Biochemist: How does a binder cover exposed methionine and valine side chains when lysines and arginines surround them? That is the problem at this site on an SCP2 sterol-binding domain-containing protein from a Myxococcales bacterium.

The target sequence is: MVDRIDNCQQYFDTIQDRFIADQAKGVEATYVYELSGNGGGTWTVSVKDQAVSVSEGSTDNASVTYTMKADDYVKLANGDLGGAKAVMTRKLKVSGSIPLARKMNNFLPPLKG

The starting minibinder, 73 residues long, is: SSLSEEELLKILKEIAKEAAKEAPAFDPADVEKELDEIVEKAEKGESDDDDISPEDLKKEAEEFKAYFKKLKQ

Predicted starting complex, target first:
Amino acid sequence: MVDRIDNCQQYFDTIQDRFIADQAKGVEATYVYELSGNGGGTWTVSVKDQAVSVSEGSTDNASVTYTMKADDYVKLANGDLGGAKAVMTRKLKVSGSIPLARKMNNFLPPLKG
Amino acid sequence: SSLSEEELLKILKEIAKEAAKEAPAFDPADVEKELDEIVEKAEKGESDDDDISPEDLKKEAEEFKAYFKKLKQ
């Protein structure tokens, strides 16, 4: 089990191993990650039929878009930066469906760090 | 140029209110725990954020928590 990541690419490379299919019943959503700066990029995580897939790039009509600096996202994913602090200080922007963003924590819970 | 204390407080409240709308994307128990930790560190004069003084961070966190509690209802 992956406990920590060193970069954004590793976060997305390990999604299949961390995805909890039983928690994704009835979920059909597309999550776009716009991660800026060194080590960043744009990734799309699609959830449907209790399965997950990841592709590079954006998609039209995303359910949720996360916008953050890449190095801050690594901290967020590892638990070094909390989600509430990230949104409060505007390091993280969560756009789109907040209820679907909340469900993400059920089938892709934070890393233990 | 400089802002009065009243103007700065108003700005902090607006930031906290707008940011709190995104907080339900996270587990309420984690949000509350994190905000309490932010306040505790700020009371010791500590801040993990180079852009915000401990005093301003504490005030923003307290306002954020207040708005988040309203959203949970």
């Amino acid at each position: 089990m992956v406990d920590r990541i060193d970069n954004c690419q590793q976060y997305f490379d390990t999604i299949q191993d961390r995805f909890i299919a039983d928690q994704a019943k009835g979920v059909e959503a597309t999550y776009v990650y716009e991660l800026s700066g060194n080590g960043g990029g744009t990734w799309t995580v699609s959830v449907k039929d209790q399965a997950v897939s990841v592709s590079e790039g954006s998609t039209d009509n995303a359910s949720v878009t996360y916008t953050m600096k890449a190095d801050d996202y690594v901290k967020l994913a590892n638990g070094d930066l909390g989600g509430a602090k990230a949104v409060m200080t505007r390091k993280l922007k969560v756009s789109g469906s907040i209820p679907l963003a909340r469900k993400m924590n059920n089938f892709l819970p934070p890393l233990k760090g | 140029s400089s802002l009065s204390e009243e103007e700065l407080l108003k700005i902090l409240k607006e930031i906290a209110k707008e940011a709190a709308k995104e907080a339900p994307a996270f587990d309420p128990a984690d949000v509350e725990k994190e905000l309490d930790e932010i306040v505790e560190k700020a009371e010791k004069g500590e801040s993990d954020d180079d852009d915000i003084s401990p005093e301003d961070l504490k005030k923003e966190a307290e306002e954020f928590k207040a708005y988040f509690k309203k959203l949970k209802q």

Structural biologist: The structures and binding changes here are all computed, not measured. In the starting model, binder helices 1 and 3 flank target Met88, while helix 2 lies against target Gly82, Ala84 and Lys85. This is our working design until a variant improves on it.

Biochemist: How would you describe the impact of D27Y on binding?

Structural biologist: Strongly negative, by prediction. Binder Asp27, in a loop, only grazes target Arg102, yet with tyrosine the binder cannot be placed reliably. Losing a negative charge near arginine may matter, but so slight a contact explains little.

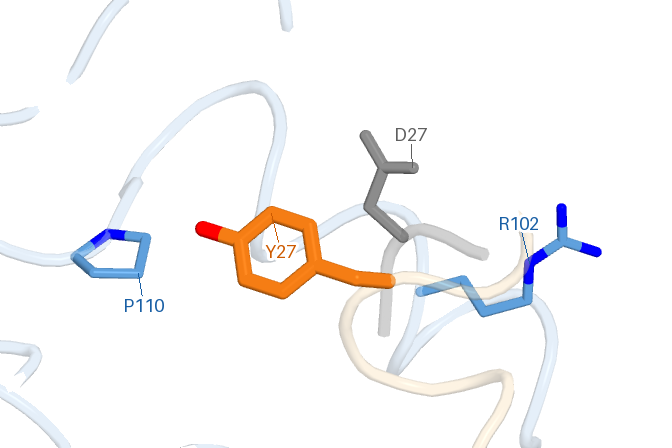
D27Y with target Arg102 and Pro110, showing the old side chain in gray, the new in orange and target residues in blue. Here and below, any dashes link polar atoms that lie close in one sampled model; some don't hold up in repeat predictions, and the text doesn't count them.

Biochemist: Is the E22Y variant a stronger binder than the working design?

Structural biologist: No, it is predicted to be much weaker. Binder Glu22, on helix 1, rests against target Val87, Lys93 and Val94, forms salt bridges with Arg90 and Lys93, and hydrogen-bonds to the Val94 backbone. Tyrosine leaves no dependable binding mode, plausibly because it is bulky and uncharged.

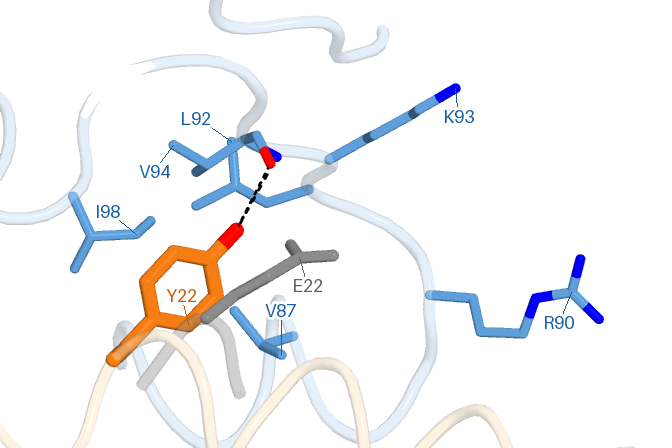
E22Y with target Val87, Arg90, Lys93 and Val94.

Biochemist: Would F26L, I52M and F64E together be worth keeping?

Structural biologist: No, predicted binding declines sharply. In the binder's loops, Phe26 covers target Gly83, Val87 and Leu92, and Ile52 brushes target Thr89. On helix 3, Phe64 meets target Val87 and Met88. The variant's placement is uncertain. Putting a charge against that greasy patch looks costly, but this trial cannot separate the mutations.

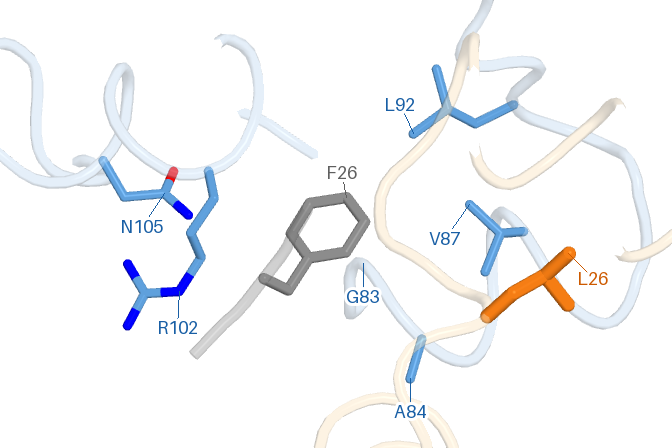
F26L, overlaid on the earlier design's pose, with target Gly83, Val87 and Leu92.

Biochemist: After the P24Q mutation, does binding go down?

Structural biologist: No, it is predicted to rise greatly, and this becomes the working design. The contacts do not explain why: both proline and glutamine only skim target Ile98 and Arg102. Removing proline's backbone constraint might let the end of binder helix 1 settle better.

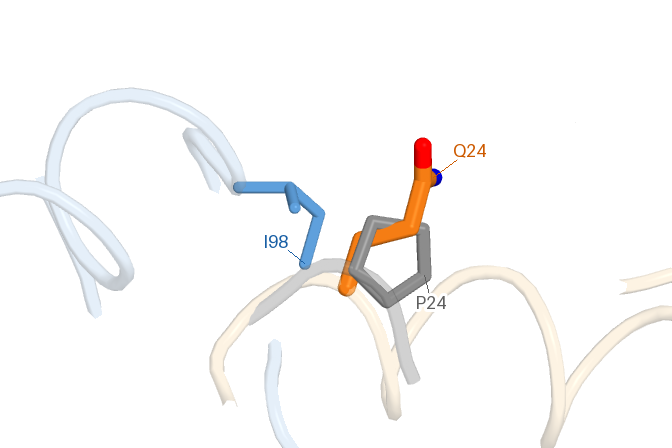
P24Q beside target Ile98.

Biochemist: Is binding enhanced by E22T?

Structural biologist: No, it is diminished in the model. Threonine still touches target Val87 and Val94, but loses the salt bridges to Arg90 and Lys93 and the backbone hydrogen bond. Packing alone apparently cannot replace the carboxylate.

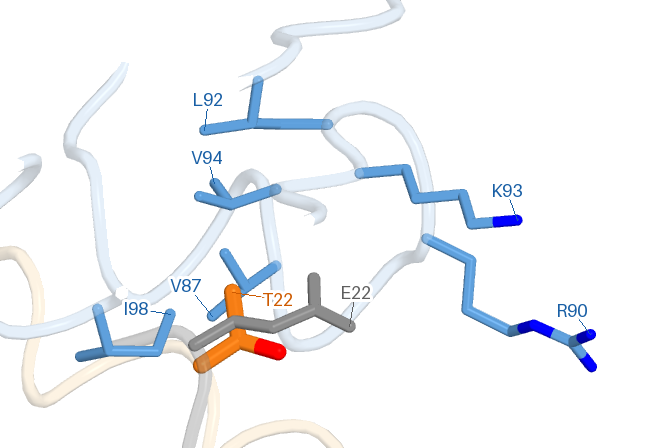
E22T with target Val87, Arg90, Lys93 and Val94.

Biochemist: Should A25W go into affinity maturation?

Structural biologist: No, it is expected to undermine binding. On binder helix 1, tryptophan keeps alanine's backbone hydrogen bond to target Asn105, reaches target Tyr66, Leu92 and Ala101, and hydrogen-bonds to Tyr66. Elsewhere, despite some new packing, binder Glu22 loses its bridge to target Lys93 and binder Val31 leaves target Ala84. Accommodating the ring may cost more than it returns.

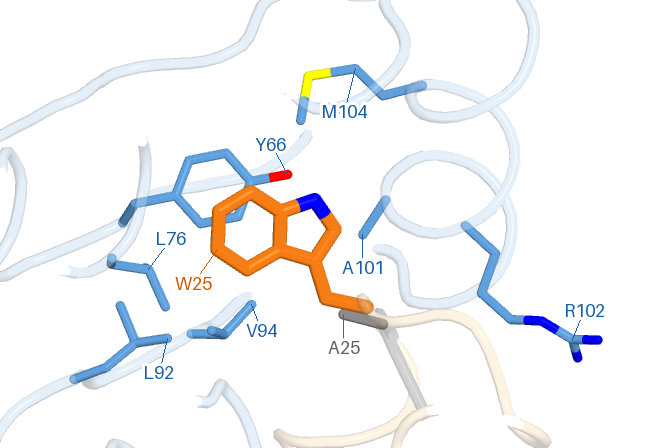
A25W with target Tyr66, Leu92 and Ala101.

Biochemist: What is the impact of combining E18H, E22M and I38L?

Structural biologist: Negative, according to the prediction. On binder helix 1, His18 loses glutamate's bridge to target Lys93, while Met22 preserves packing but none of the polar bonds. On helix 2, Leu38 retains target Lys85 but loses Met88. Lost charge pairing is a plausible cause, though no mutation is isolated.

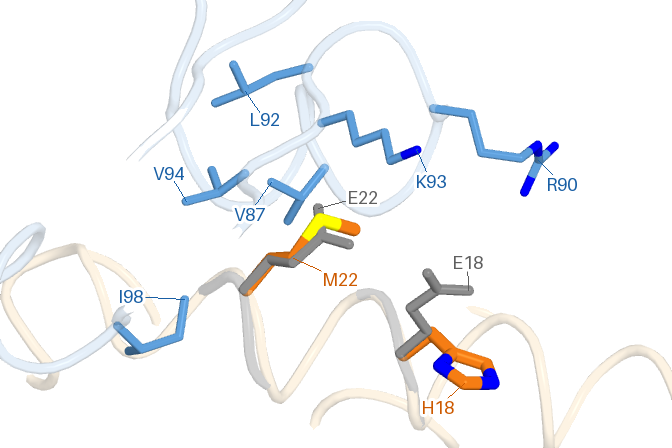
E22M and E18H with target Arg90, Lys93 and Val94.

Biochemist: Is a variant with E18Y, D27Y and D48E stronger than the working design?

Structural biologist: No, its computed binding is far weaker. Binder Glu18 and loop residue Asp48 pair with target Lys93 and Lys85 respectively, whereas their replacements hardly reach those lysines. Binder Tyr27 exchanges a faint contact with target Arg102 for faint ones with Asn105 and Asn106. A new bridge from binder Asp49 to target Lys91 apparently cannot compensate.

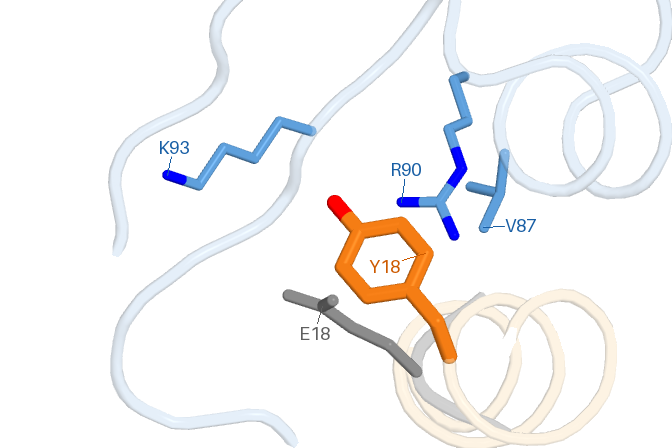
E18Y with target Val87, Arg90 and Lys93.

Biochemist: If E34Y were adopted, would it be worth keeping?

Structural biologist: No, modelled binding falls steeply. Binder Glu34, on helix 2, nestles against target Gly82, Ala84 and Lys85 and hydrogen-bonds to the backbone of the latter two. A carboxylate suits the exposed amides at the start of a helix. Tyrosine presumably cannot supply that cap, and no convincing complex emerges.

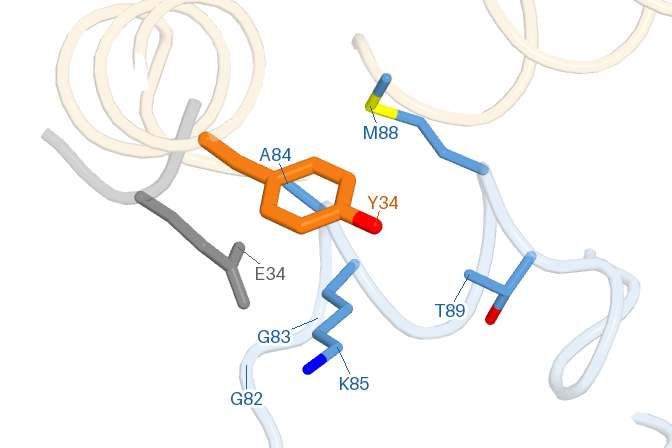
E34Y with target Gly82, Gly83, Ala84 and Lys85.

Biochemist: Does binding drop after F26E?

Structural biologist: Yes, the predicted drop is large. The binder's Phe26 ring lies over target Gly83 and Leu92, and with glutamate the binder finds no reliable position. That nonpolar surface probably offers little to repay stripping water from a charge.

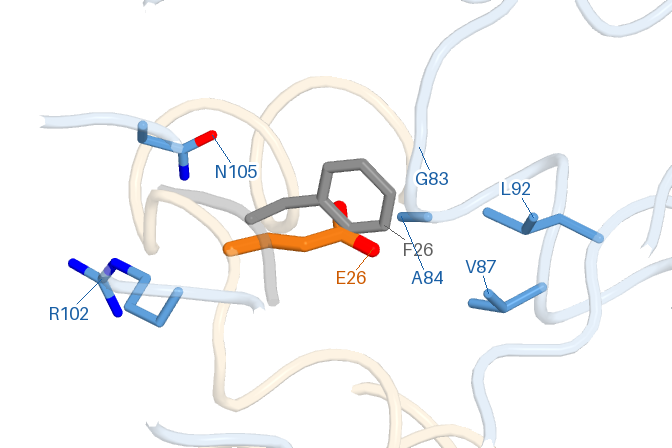
F26E, overlaid on the earlier design's pose, with target Gly83 and Leu92.

Biochemist: Does F64Y enhance binding?

Structural biologist: No, it greatly diminishes predicted binding. Binder Phe64 sits against target Ala84, Val87 and Met88, and tyrosine keeps the latter two. The added hydroxyl may be poorly tolerated in such a nonpolar space.

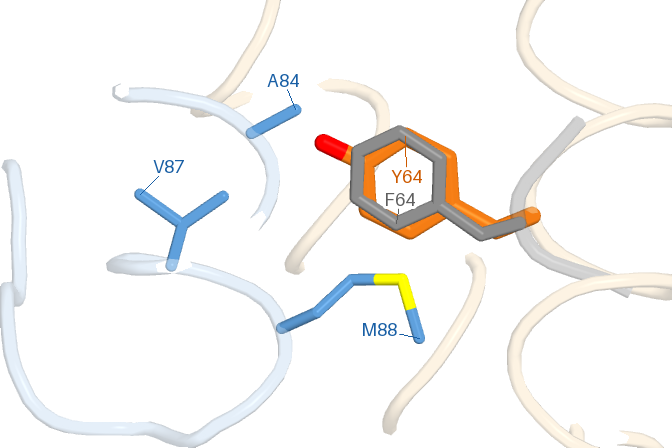
F64Y with target Ala84, Val87 and Met88.

Biochemist: Should E22I, Q24E and E60W go forward together?

Structural biologist: No, they are predicted to undermine binding severely. They remove binder Glu22's salt bridges, add a charge near target Ile98 and Arg102, and put a large ring where binder helix 3 meets target Met88. The resulting complex is too uncertain to show new contacts or apportion blame.

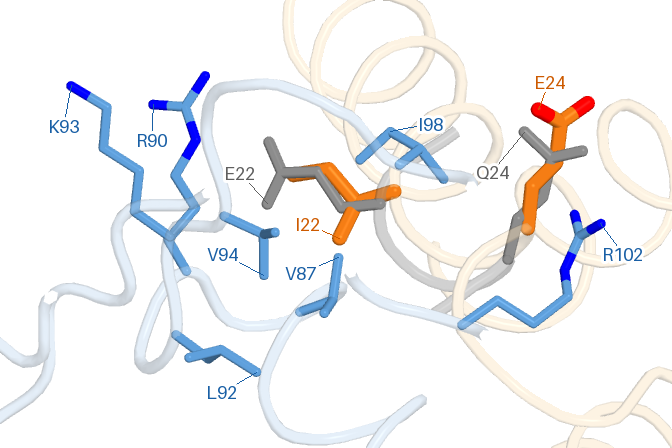
E22I and Q24E with target Arg90, Lys93, Ile98 and Arg102.

Biochemist: How would you describe the impact of E22D, E60L and A61G?

Structural biologist: Negligible in the prediction, so the working design stays. Binder Asp22 keeps target Val87, Val94 and the Lys93 bridge, but loses the Arg90 bridge and backbone bond. On helix 3, Leu60 retains target Met88, while Gly61 nearly loses alanine's contact with it. New packing, including binder Leu57 against that methionine, may offset the losses.

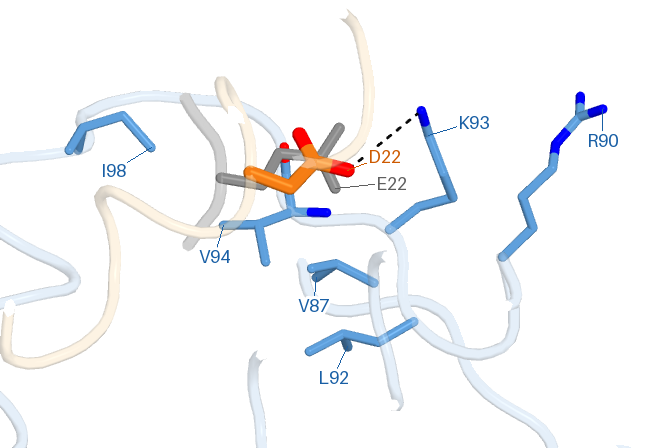
E22D with target Val87, Arg90, Lys93 and Val94.

Biochemist: Is the P28A variant a stronger binder?

Structural biologist: No, it is computed to be about equivalent and is not kept. At the start of binder helix 2, either residue merely brushes target Arg102, so little changes at the interface.

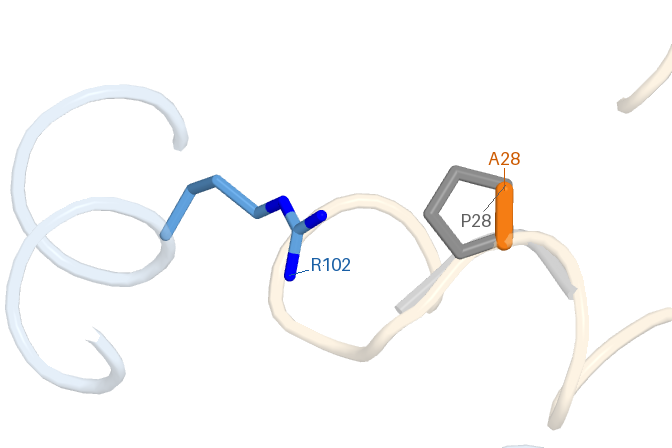
P28A beside target Arg102.

Biochemist: Would D49E be worth keeping?

Structural biologist: Yes, predicted binding improves, and it joins P24Q in the working design. In a binder loop, Asp49 scarcely reaches target Thr89 and Lys91. Glutamate lies against target Lys85 and Thr89 and forms salt bridges with Lys85 and Lys91. Its extra methylene seems to bring the same charge within range. Binder Leu57 also gains contact with target Met88.

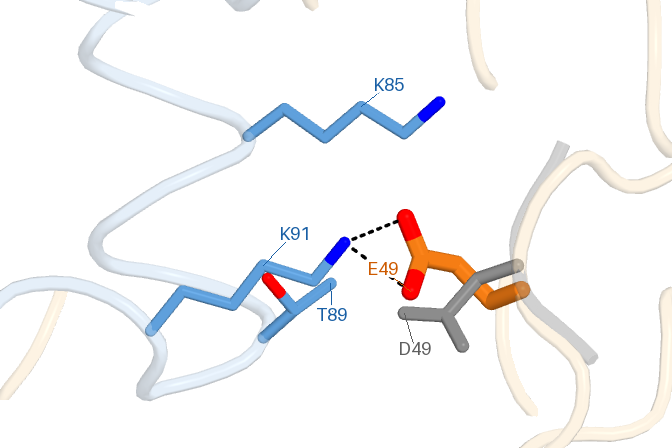
D49E with target Lys85, Thr89 and Lys91.

Biochemist: After P28S, does binding go down?

Structural biologist: No, it stays about level in the model, and the working design is unchanged. Binder Pro28 now rests against target Arg102. Serine loosens that contact, but the backbone of binder Phe26 gains a hydrogen bond to the same arginine, perhaps an even trade.

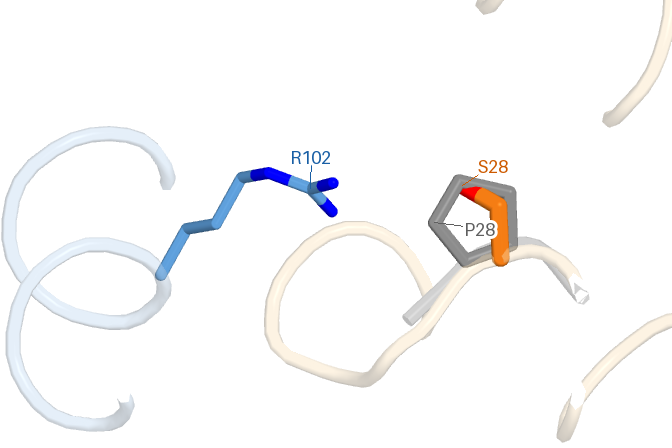
P28S beside target Arg102.

Biochemist: With Glu49 in the binder, is binding enhanced by F64Y?

Structural biologist: No, the prediction is again much worse. This time tyrosine keeps target Ala84, Val87 and Met88, so lost packing cannot explain both trials. Binder Glu34 loses a hydrogen bond to the target's Gly83 backbone, but the hydroxyl itself is the likelier shared problem.

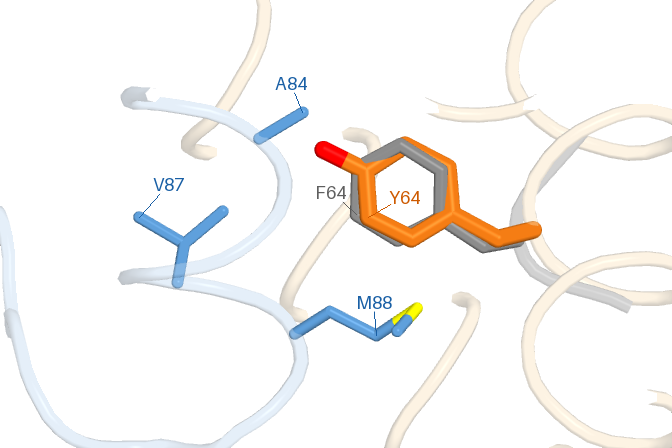
F64Y with target Ala84, Val87 and Met88.

Biochemist: Should E34D, E37R and E60L go into affinity maturation?

Structural biologist: Yes, together they boost predicted binding, and all enter the working design. Binder Asp34 stops packing against target Lys85 but keeps the hydrogen bonds to the Gly83, Ala84 and Lys85 backbone. Position 37, on binder helix 2, has no lasting target contact before or after. Binder Leu60 offers target Met88 a greasier neighbour than glutamate.

Elsewhere, binder Ala19 gains that methionine as Leu57 loses it, binder Val31 leaves target Ala84, and binder Glu22 loses its bridge to target Lys93. No single mutation can take the credit.

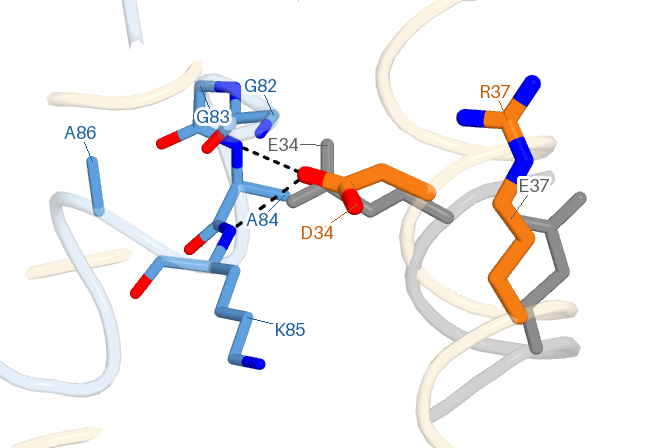
E34D and E37R with target Gly82, Gly83, Ala84 and Lys85.

Biochemist: What impact does D30A have?

Structural biologist: A negligible one, by prediction, so it is left out. Neither aspartate nor alanine at this position on binder helix 2 engages the target consistently, although binder Phe64 regains contact with target Val87.

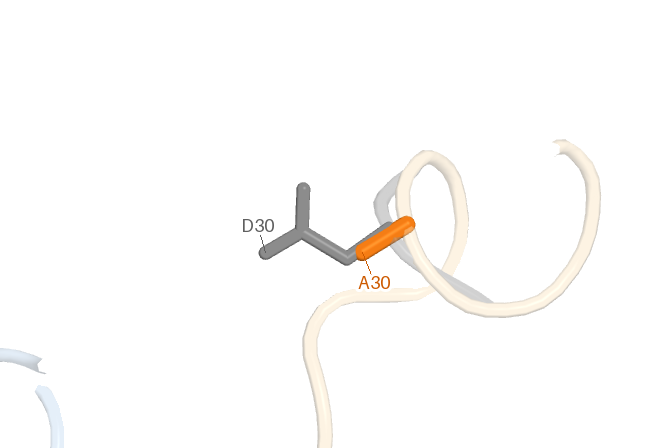
D30A, with no target residue close enough to draw.

Biochemist: Which design comes out best overall?

Structural biologist: The one carrying P24Q, E34D, E37R, D49E and E60L. It is predicted to bind far better than the start, with a confidently modelled interface.

Its sequence is: SSLSEEELLKILKEIAKEAAKEAQAFDPADVEKDLDRIVEKAEKGESDEDDISPEDLKKLAEEFKAYFKKLKQ

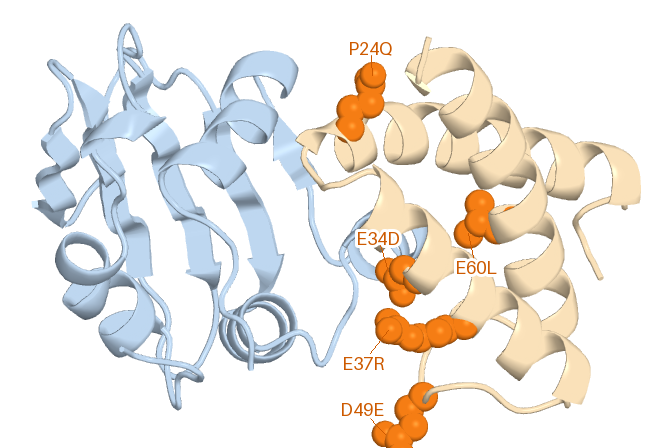
The final complex, with the target pale blue, the binder pale orange and side chains that differ from the start as orange spheres.

Biochemist: What does this target want from a binder?

Structural biologist: The predictions favor a nonpolar centre edged with acids. Binder Phe26 covers target Gly83 and Leu92, while binder Ala19, Ile38, Leu60 and Phe64 surround target Met88. The backbone of binder Ala25 holds target Asn105.

Around that centre, they favor a carboxylate at binder position 34 for the target backbone from Gly83 to Lys85, another at 22 for target Arg90 or Lys93, and binder Asp48 for target Lys85. Glutamate is preferred to aspartate at binder position 49, although its bridges are not among the final model's main contacts. Glutamine is preferred to proline at 24, for reasons the contacts leave open.

On the binder, the predictions argue against a hydroxyl on Phe64, an acid replacing Phe26, uncharged replacements for Glu22, tryptophan at 25, and tyrosine at 27 or 34.